A tryptophan sits on a strand of the molybdopterin synthase catalytic subunit, in a binding site that also takes in several tyrosines and a stretch of helical surface. Here a 93-residue minibinder is varied against that site, with each step made on the best design so far and compared with it. All the structures and binding outcomes come from computation, and none has been measured.

Target sequence: MKHFTLYQGSLDIPKIYSQWYEFSKDKNCGALLTFCGIVREEGGIEALSFDIYESLLKKWFDEWQKRVDFDGISLLFAHSIGDVAIHESSYFAGILSKQRKLGLKLLNEFVEDFKASAPIWKYDVINKERIYAKERSTKLCGAGLLKG

Starting binder: SLPLSPRESAALRIFADLFQTRGEAFIRALEAFFGPGTPDDQEFTRDPAEKLREFLAPGGPDSDADAEKQFRIAKLHFGSERTIAFVEYARRQ

This is the structural model for those sequences.
Amino acid sequence: MKHFTLYQGSLDIPKIYSQWYEFSKDKNCGALLTFCGIVREEGGIEALSFDIYESLLKKWFDEWQKRVDFDGISLLFAHSIGDVAIHESSYFAGILSKQRKLGLKLLNEFVEDFKASAPIWKYDVINKERIYAKERSTKLCGAGLLKG
Amino acid sequence: SLPLSPRESAALRIFADLFQTRGEAFIRALEAFFGPGTPDDQEFTRDPAEKLREFLAPGGPDSDADAEKQFRIAKLHFGSERTIAFVEYARRQ
Repeated sequence: MKHFTLYQGSLDIPKIYSQWYEFSKDKNCGALLTFCGIVREEGGIEALSFDIYESLLKKWFDEWQKRVDFDGISLLFAHSIGDVAIHESSYFAGILSKQRKLGLKLLNEFVEDFKASAPIWKYDVINKERIYAKERSTKLCGAGLLKG
Repeated sequence: SLPLSPRESAALRIFADLFQTRGEAFIRALEAFFGPGTPDDQEFTRDPAEKLREFLAPGGPDSDADAEKQFRIAKLHFGSERTIAFVEYARRQ
């Protein structure tokens, strides 16, 4: 049974949720709390596309799980690699907790840290091409993200 | 996001400034200091610095939040002490 799984393309959320729900029965937890990321249509995109540094992302997840082990919390994580069309899902996070209040607090922290720290690169897909960012630095290029 | 130590927070501020102002020189400093990485660091990509260079190139992320993300990725990958040491090295370049 996998707490951490990567999928090519869009997530099959109903199937993943069913797997996580079955796992919850073995843990005698009172709450399964989830966040489901859904690709919104914006900026004329057709899809989002994701590159993932898989071994480093797994390390990030394992450090998170270790951090919350003493609280009896089980973390659950699924993410897409490659293209995910608008209105489909690319990210699914879960927390199995005995108590709702702690679980909700940790879910927020887990999702926020994912956004801040996960080694995942996101691209817009427009006209079947991947486009990384809408604004660019000028002459001081890398530095542009580095910023020009 | 998870809190940073005082030393890490100080290093992040310098990292973010260098990230925004140094361009290719910052990328060269990153490559010079970290090199090809360890064998374990290369399993997913043969050159971890090459992946970071791609992220930092024109067309990469365009905000201060991305500088913090890069610092946290470096910390995750190389550890706190090596990341702080890199910042000190890069500042002097």

At the start, the binder's third helix lies against the target's Tyr53, Trp121 and Tyr132. Its fourth helix meets the target around Trp60 and Pro119, and its N-terminal loop reaches the target's Trp64.

## Step 1: Leu56 to Glu

Changing the binder's Leu56 to Glu decreases predicted affinity. This helix 3 leucine has no lasting contact with the target, yet the variant cannot be placed with confidence. The contacts offer no explanation, though a charge here might disturb the binder's own packing.

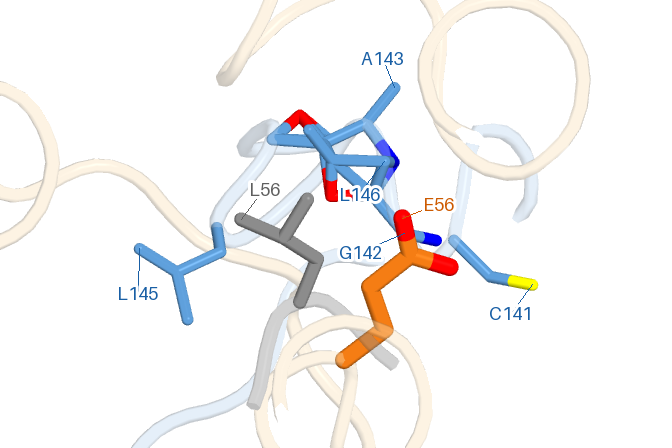
Binder Leu56 (gray, the old side chain) to Glu (orange, the new one), with target residues in blue, including Cys141, Leu145 and Leu146. Each close-up shows one of several predicted models, with close polar atoms joined by dashes; the text counts only contacts that most of the models share.

## Step 2: Leu76 to Val

With Leu76 changed to Val, the design is expected to be a far weaker binder. From helix 4, the leucine rests against the target's Leu56, Lys59 and Trp60, with a backbone hydrogen bond to Lys59. The variant has no reliable pose, perhaps because the shorter valine fits this largely nonpolar patch poorly.

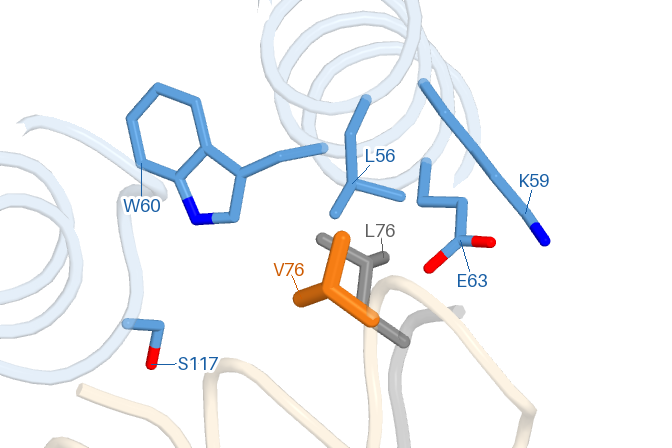
Binder Leu76 to Val, beside target Leu56, Lys59 and Trp60.

## Step 3: Ser9 to Gln, Asp47 to Phe

Together, Ser9 to Gln and Asp47 to Phe are predicted to be advantageous, and both are kept. Position 9, in helix 1, makes no steady target contact either way. In helix 3, Asp47 also makes none, whereas Phe47 lies against the target's Tyr53 and Trp121.

The binder shifts, and its Lys51 gains a hydrogen bond to target Tyr123 while nearing the like charge of Arg130. The new aromatic packing is a plausible source of the gain, but neither change is tested alone.

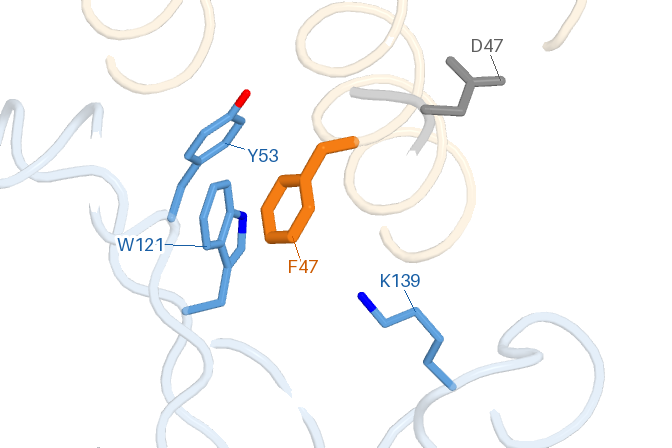
Binder Asp47 to Phe, with target Tyr53, Trp121 and Lys139.

## Step 4: Leu2 to Tyr, Leu76 to Tyr

The variant combining Leu2 to Tyr and Leu76 to Tyr underperforms badly in silico. The binder's Leu2 normally touches the target's Trp64, Arg67 and Asp113, while Leu76 covers the Trp60 patch. With the tyrosines, no dependable pose emerges. Added bulk may be responsible, at either position or both.

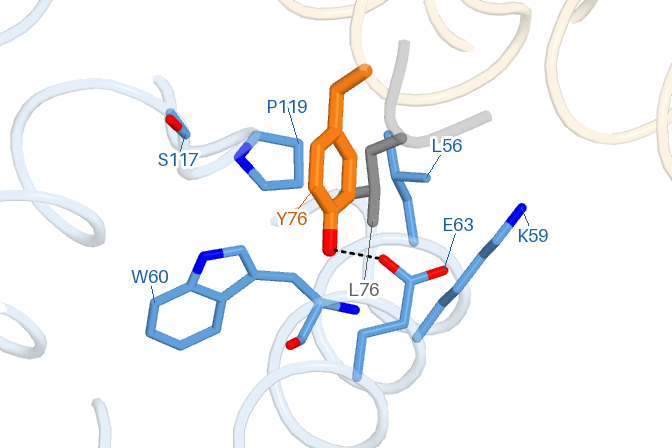
Binder Leu76 to Tyr, near target Leu56, Lys59, Trp60 and Glu63.

## Step 5: Leu76 to Phe

On its own, Leu76 to Phe is predicted to be severely damaging. The leucine's seat against target Leu56, Lys59 and Trp60 gives way to an uncertain placement of the binder. Phenylalanine is also hydrophobic, so greasiness alone appears insufficient here.

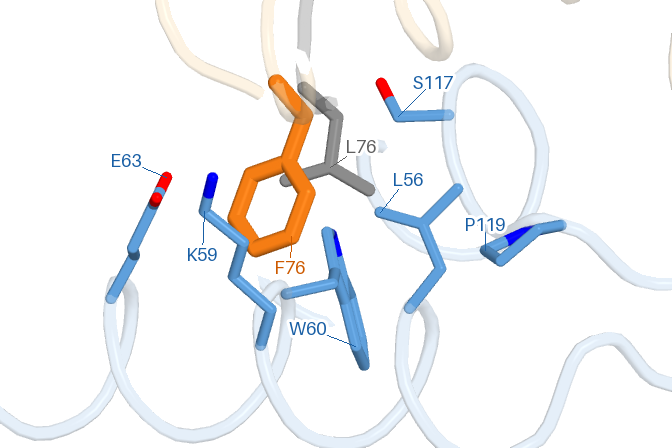
Binder Leu76 to Phe, overlaid beside target Leu56, Trp60 and Pro119.

## Step 6: Ser1 to Tyr

Predicted affinity decreases when the binder's Ser1 becomes Tyr. The serine only grazes the target's Glu112, Asp113 and Ala116, while the tyrosine settles against Glu112 and Ala116 and the pose moves. Closer packing does not explain the loss, although the repositioning may carry a cost.

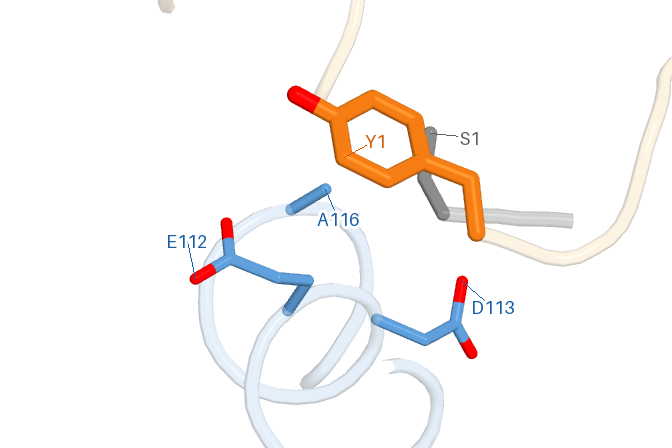
Binder Ser1 to Tyr, with target Glu112, Asp113 and Ala116.

## Step 7: Pro61 to Lys

Pro61 to Lys is predicted to be tolerated, with essentially no difference, and is not kept. The pose shifts, but neither residue holds a contact with the target from this binder loop, which fits the neutral result.

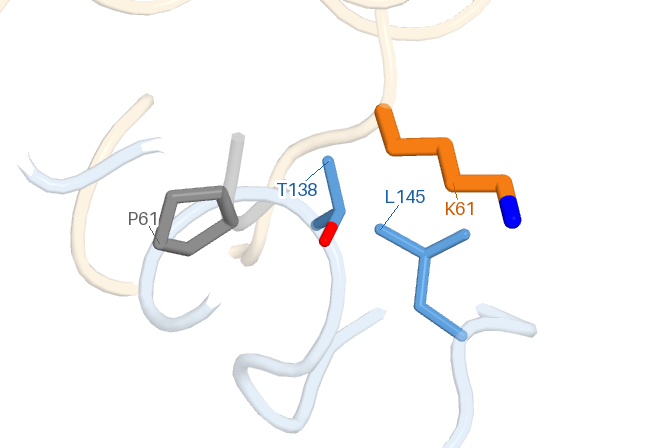
Binder Pro61 to Lys, shown with target Thr138 and Leu145.

## Step 8: Leu76 to Val

Tried now alongside Gln9 and Phe47, Leu76 to Val again sharply decreases predicted affinity. The binder has no trustworthy placement once its leucine leaves the target's Trp60 patch. The extra packing from helix 3 apparently cannot compensate.

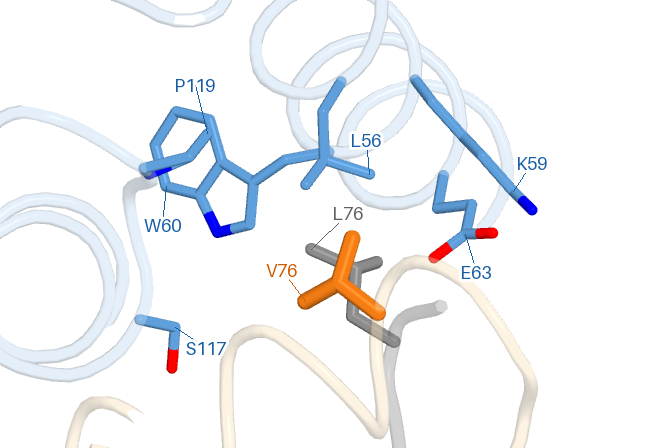
Binder Leu76 to Val, with target Leu56, Lys59, Trp60 and Pro119.

## Step 9: Leu2 to His

Leu2 to His is expected to give a weaker binder. In a shifted pose, histidine keeps the backbone hydrogen bond to target Asp113 and both touches and hydrogen-bonds to Arg67. It loses the leucine's packing against Trp64 and Asp113, and the new polar bond seems a poor trade for that.

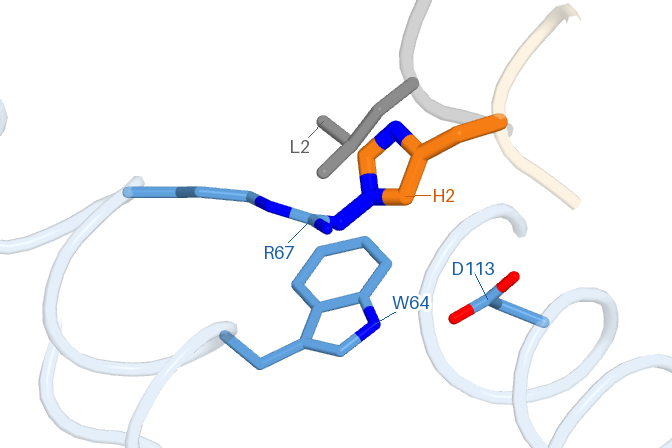
Binder Leu2 to His, among target Trp64, Arg67 and Asp113.

## Step 10: Leu76 to Ile

Changing Leu76 to Ile is predicted to be highly damaging. The leucine's contacts around target Trp60 are replaced by no convincing pose. Isoleucine matches leucine in size but, like valine, branches next to the backbone, which suggests that shape matters here. Such branching also tends to suit helices less well.

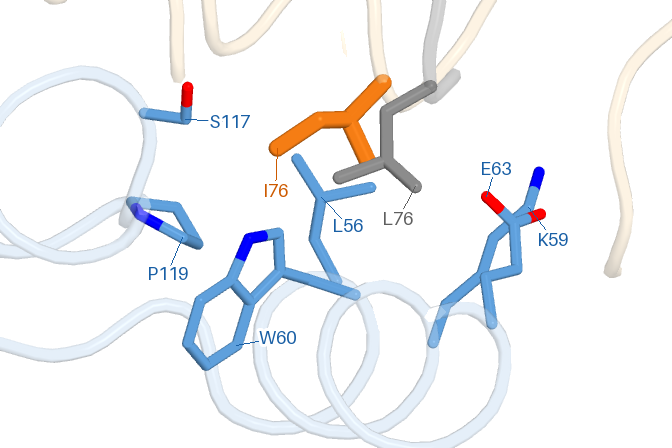
Binder Leu76 to Ile, beside target Leu56, Lys59 and Trp60.

## Step 11: Pro58 to Ala

The Pro58 to Ala variant outperforms the best design so far in silico and takes its place. The proline has no stable target contact, while alanine just brushes the target's Tyr132. The binder also shifts, bringing its Glu43 against target Tyr53. So light a touch hardly explains the gain, and removing proline may instead let the end of helix 3 settle more comfortably.

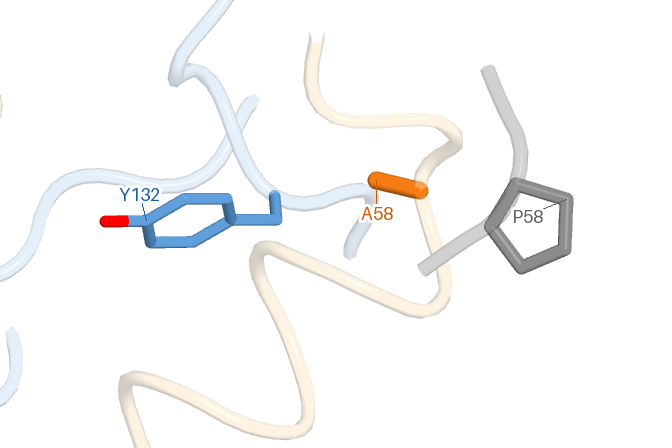
Binder Pro58 to Ala, with target Tyr132.

## Step 12: Phe55 to Met

Phe55 to Met leaves predicted affinity about level, so Phe55 stays. In helix 3, methionine retains the packing against target Tyr132 but not Lys134. Elsewhere, binder Lys69 gains a hydrogen bond to the backbone of target Ile120, and binder Glu43 leaves Tyr53. A flexible nonpolar chain seems to serve about as well as a ring.

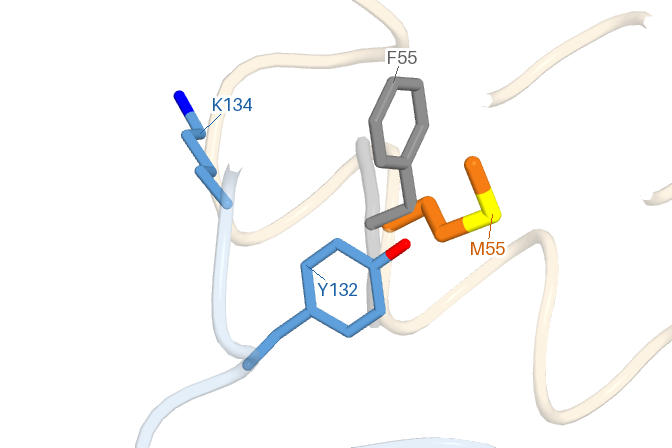
Binder Phe55 to Met, near target Tyr132 and Lys134.

## Step 13: Glu43 to Asp, Lys51 to Ile

Pairing Glu43 to Asp with Lys51 to Ile is expected to make a much weaker binder. Lys51 lies along the target's Trp121, forms a salt bridge with Asp51 and hydrogen-bonds to Tyr123. Isoleucine keeps only the Trp121 contact.

Binder Asp43 exchanges packing on target Tyr53 for a backbone hydrogen bond. As the pose moves, binder Gln42 also engages Tyr53, and Glu54 stops packing against target Tyr123. Losing the lysine's polar bonds is a likely cause, though the changes are not separated.

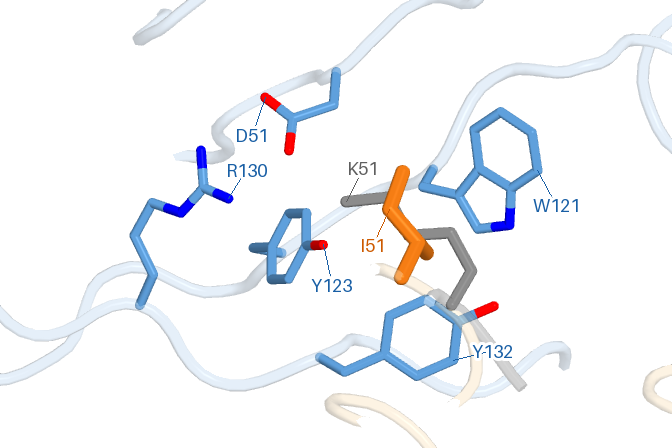
Binder Lys51 to Ile, with target Asp51, Trp121 and Tyr123.

## Step 14: Leu2 to Val, Lys51 to Arg

With Leu2 to Val and Lys51 to Arg, the design underperforms in silico. Valine holds on to target Trp64 and Asp113 but loses Arg67. Arginine preserves the salt bridge, the Tyr123 bond and the Trp121 contact, but no longer packs against target Asp51. Binder Asp62 meets target Lys139, while Glu43 leaves Tyr53. Either change could account for the decline.

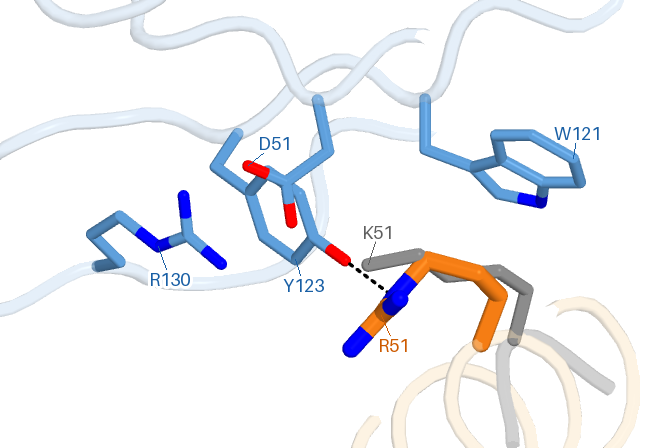
Binder Lys51 to Arg, among target Asp51, Trp121, Tyr123 and Arg130.

## Step 15: Lys69 to Tyr

Predicted affinity decreases steeply with Lys69 to Tyr. This helix 4 lysine touches target Ala116 and hydrogen-bonds to the backbone of Ala118. Tyrosine does the same, adding packing against Ser117, Ala118 and Cys141 and a bond to the Ile120 backbone. However, binder Arg72 loses its hold on Ala116 and Ser117, so the ring may be crowding out a useful neighbor.

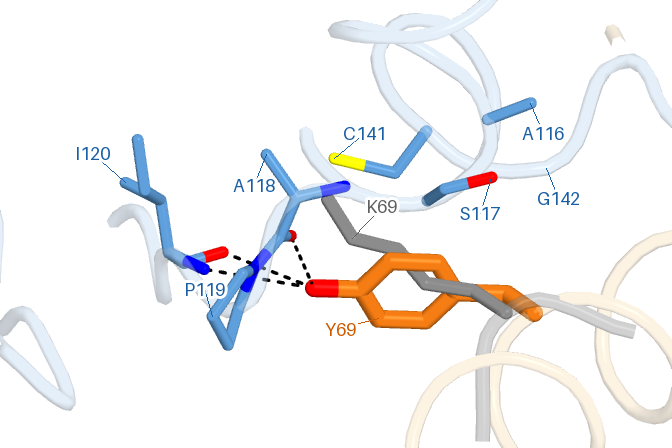
Binder Lys69 to Tyr, beside target Ala116 through Ile120 and Cys141.

## Step 16: Pro48 to Phe

Pro48 to Phe is expected to give a far stronger binder, and it is carried forward. Where proline makes no steady contact, phenylalanine rests against the target's Trp121. Helix 4 engages further too: Lys69 bonds to the backbone of target Ile120, Ile73 meets Ala118 and Leu76 meets Pro119, although helix 3's Glu43 leaves Tyr53. Covering the broad tryptophan ring probably helps, and replacing a helical proline may contribute.

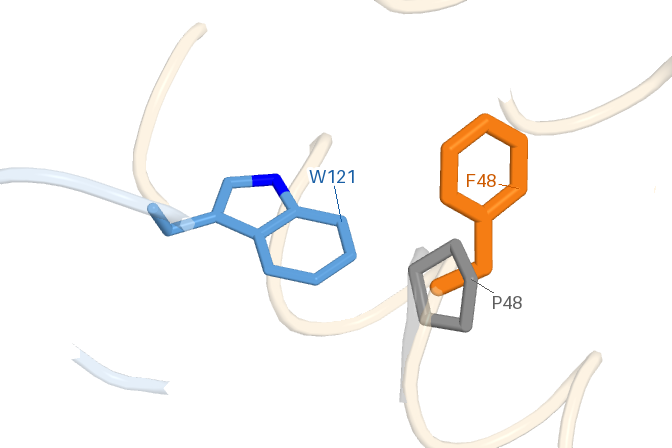
Binder Pro48 to Phe, with target Trp121.

## Step 17: Lys51 to Tyr, Leu76 to Phe

The combination of Lys51 to Tyr and Leu76 to Phe is predicted to be very damaging. Tyr51 touches target Trp121 and Tyr132 and hydrogen-bonds to the latter, but gives up the Asp51 salt bridge and the Tyr123 bond. Phe76 reaches target Glu63 while losing Pro119 and the backbone bond to Lys59.

Farther away, binder Leu2 loses Trp64 and its bond to Asp113, and Phe44 loses its backbone bond to target Tyr53. Phe76 alone fares badly in step 5, so the share due to Tyr51 is unclear.

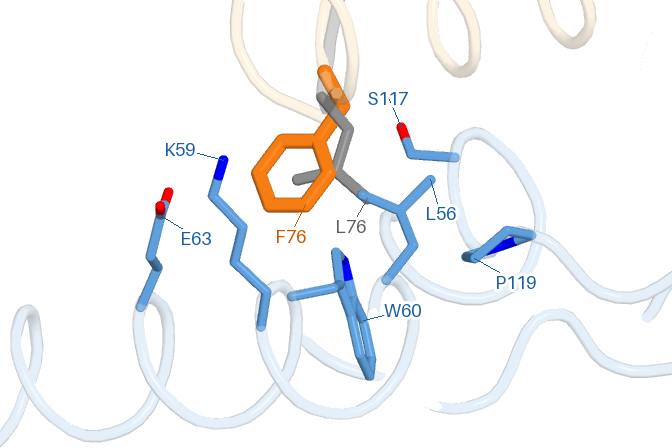
Binder Leu76 to Phe, near target Lys59, Trp60, Glu63 and Pro119.

## Step 18: Leu76 to Tyr

By itself, Leu76 to Tyr underperforms by a wide margin in silico. The tyrosine stays against target Leu56 and Trp60 and hydrogen-bonds to Glu63 and the backbones of Lys59 and Trp60. Yet it loses Pro119, and binder Leu2 loses Trp64, Arg67 and its bond to Asp113. The larger ring seems to gain local bonds at the expense of the surrounding fit.

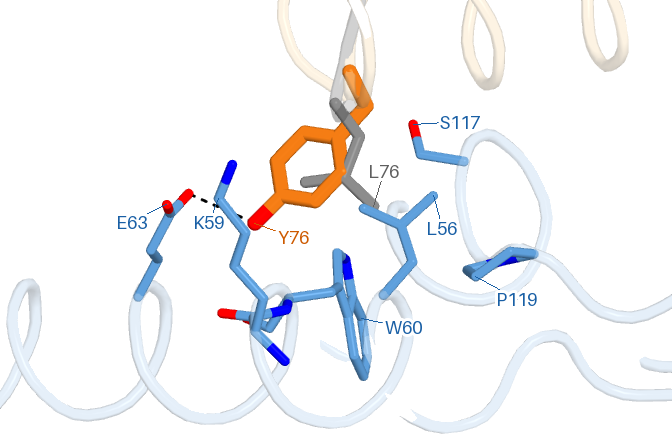
Binder Leu76 to Tyr, with target Leu56, Lys59, Trp60 and Glu63.

## The resulting design

The best design overall comes from step 16 and carries Ser9 to Gln, Asp47 to Phe, Pro48 to Phe and Pro58 to Ala. It is expected to be a far stronger binder than the start, and its interface is modelled with confidence.

Final binder: SLPLSPREQAALRIFADLFQTRGEAFIRALEAFFGPGTPDDQEFTRFFAEKLREFLAAGGPDSDADAEKQFRIAKLHFGSERTIAFVEYARRQ

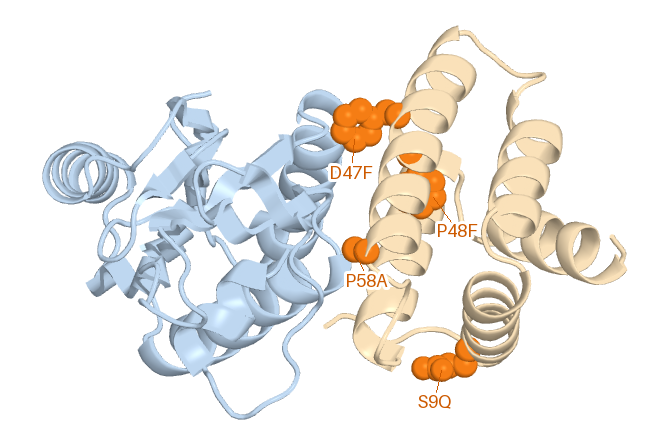
The final complex, with the target pale blue, the binder pale orange and the side chains that differ from the start as orange spheres.

## What this target wants

On binder helix 3, the predictions favor aromatic side chains facing the target's Tyr53 and Trp121. Phe44, Phe47 and Phe48 fill that role, with the clearest evidence for Phe48. They also favor lysine at 51, whose chain covers Trp121 while its tip reaches target Asp51 and Tyr123, though its replacements are only tested in pairs. Position 55 accepts Phe or Met against target Tyr132, and Ala is preferred to Pro at 58.

On helix 4, the predictions strongly favor leucine at 76 for the target's Trp60 patch, over Val, Ile, Phe or Tyr. They prefer lysine to tyrosine at 69, beside the target backbone at Ala118 and Ile120. In the N-terminal loop, they favor Leu2 against target Trp64 and Arg67, and serine over tyrosine at position 1. They also argue against glutamate at binder position 56, and against bulky replacements that add local contacts while loosening their neighbors' hold.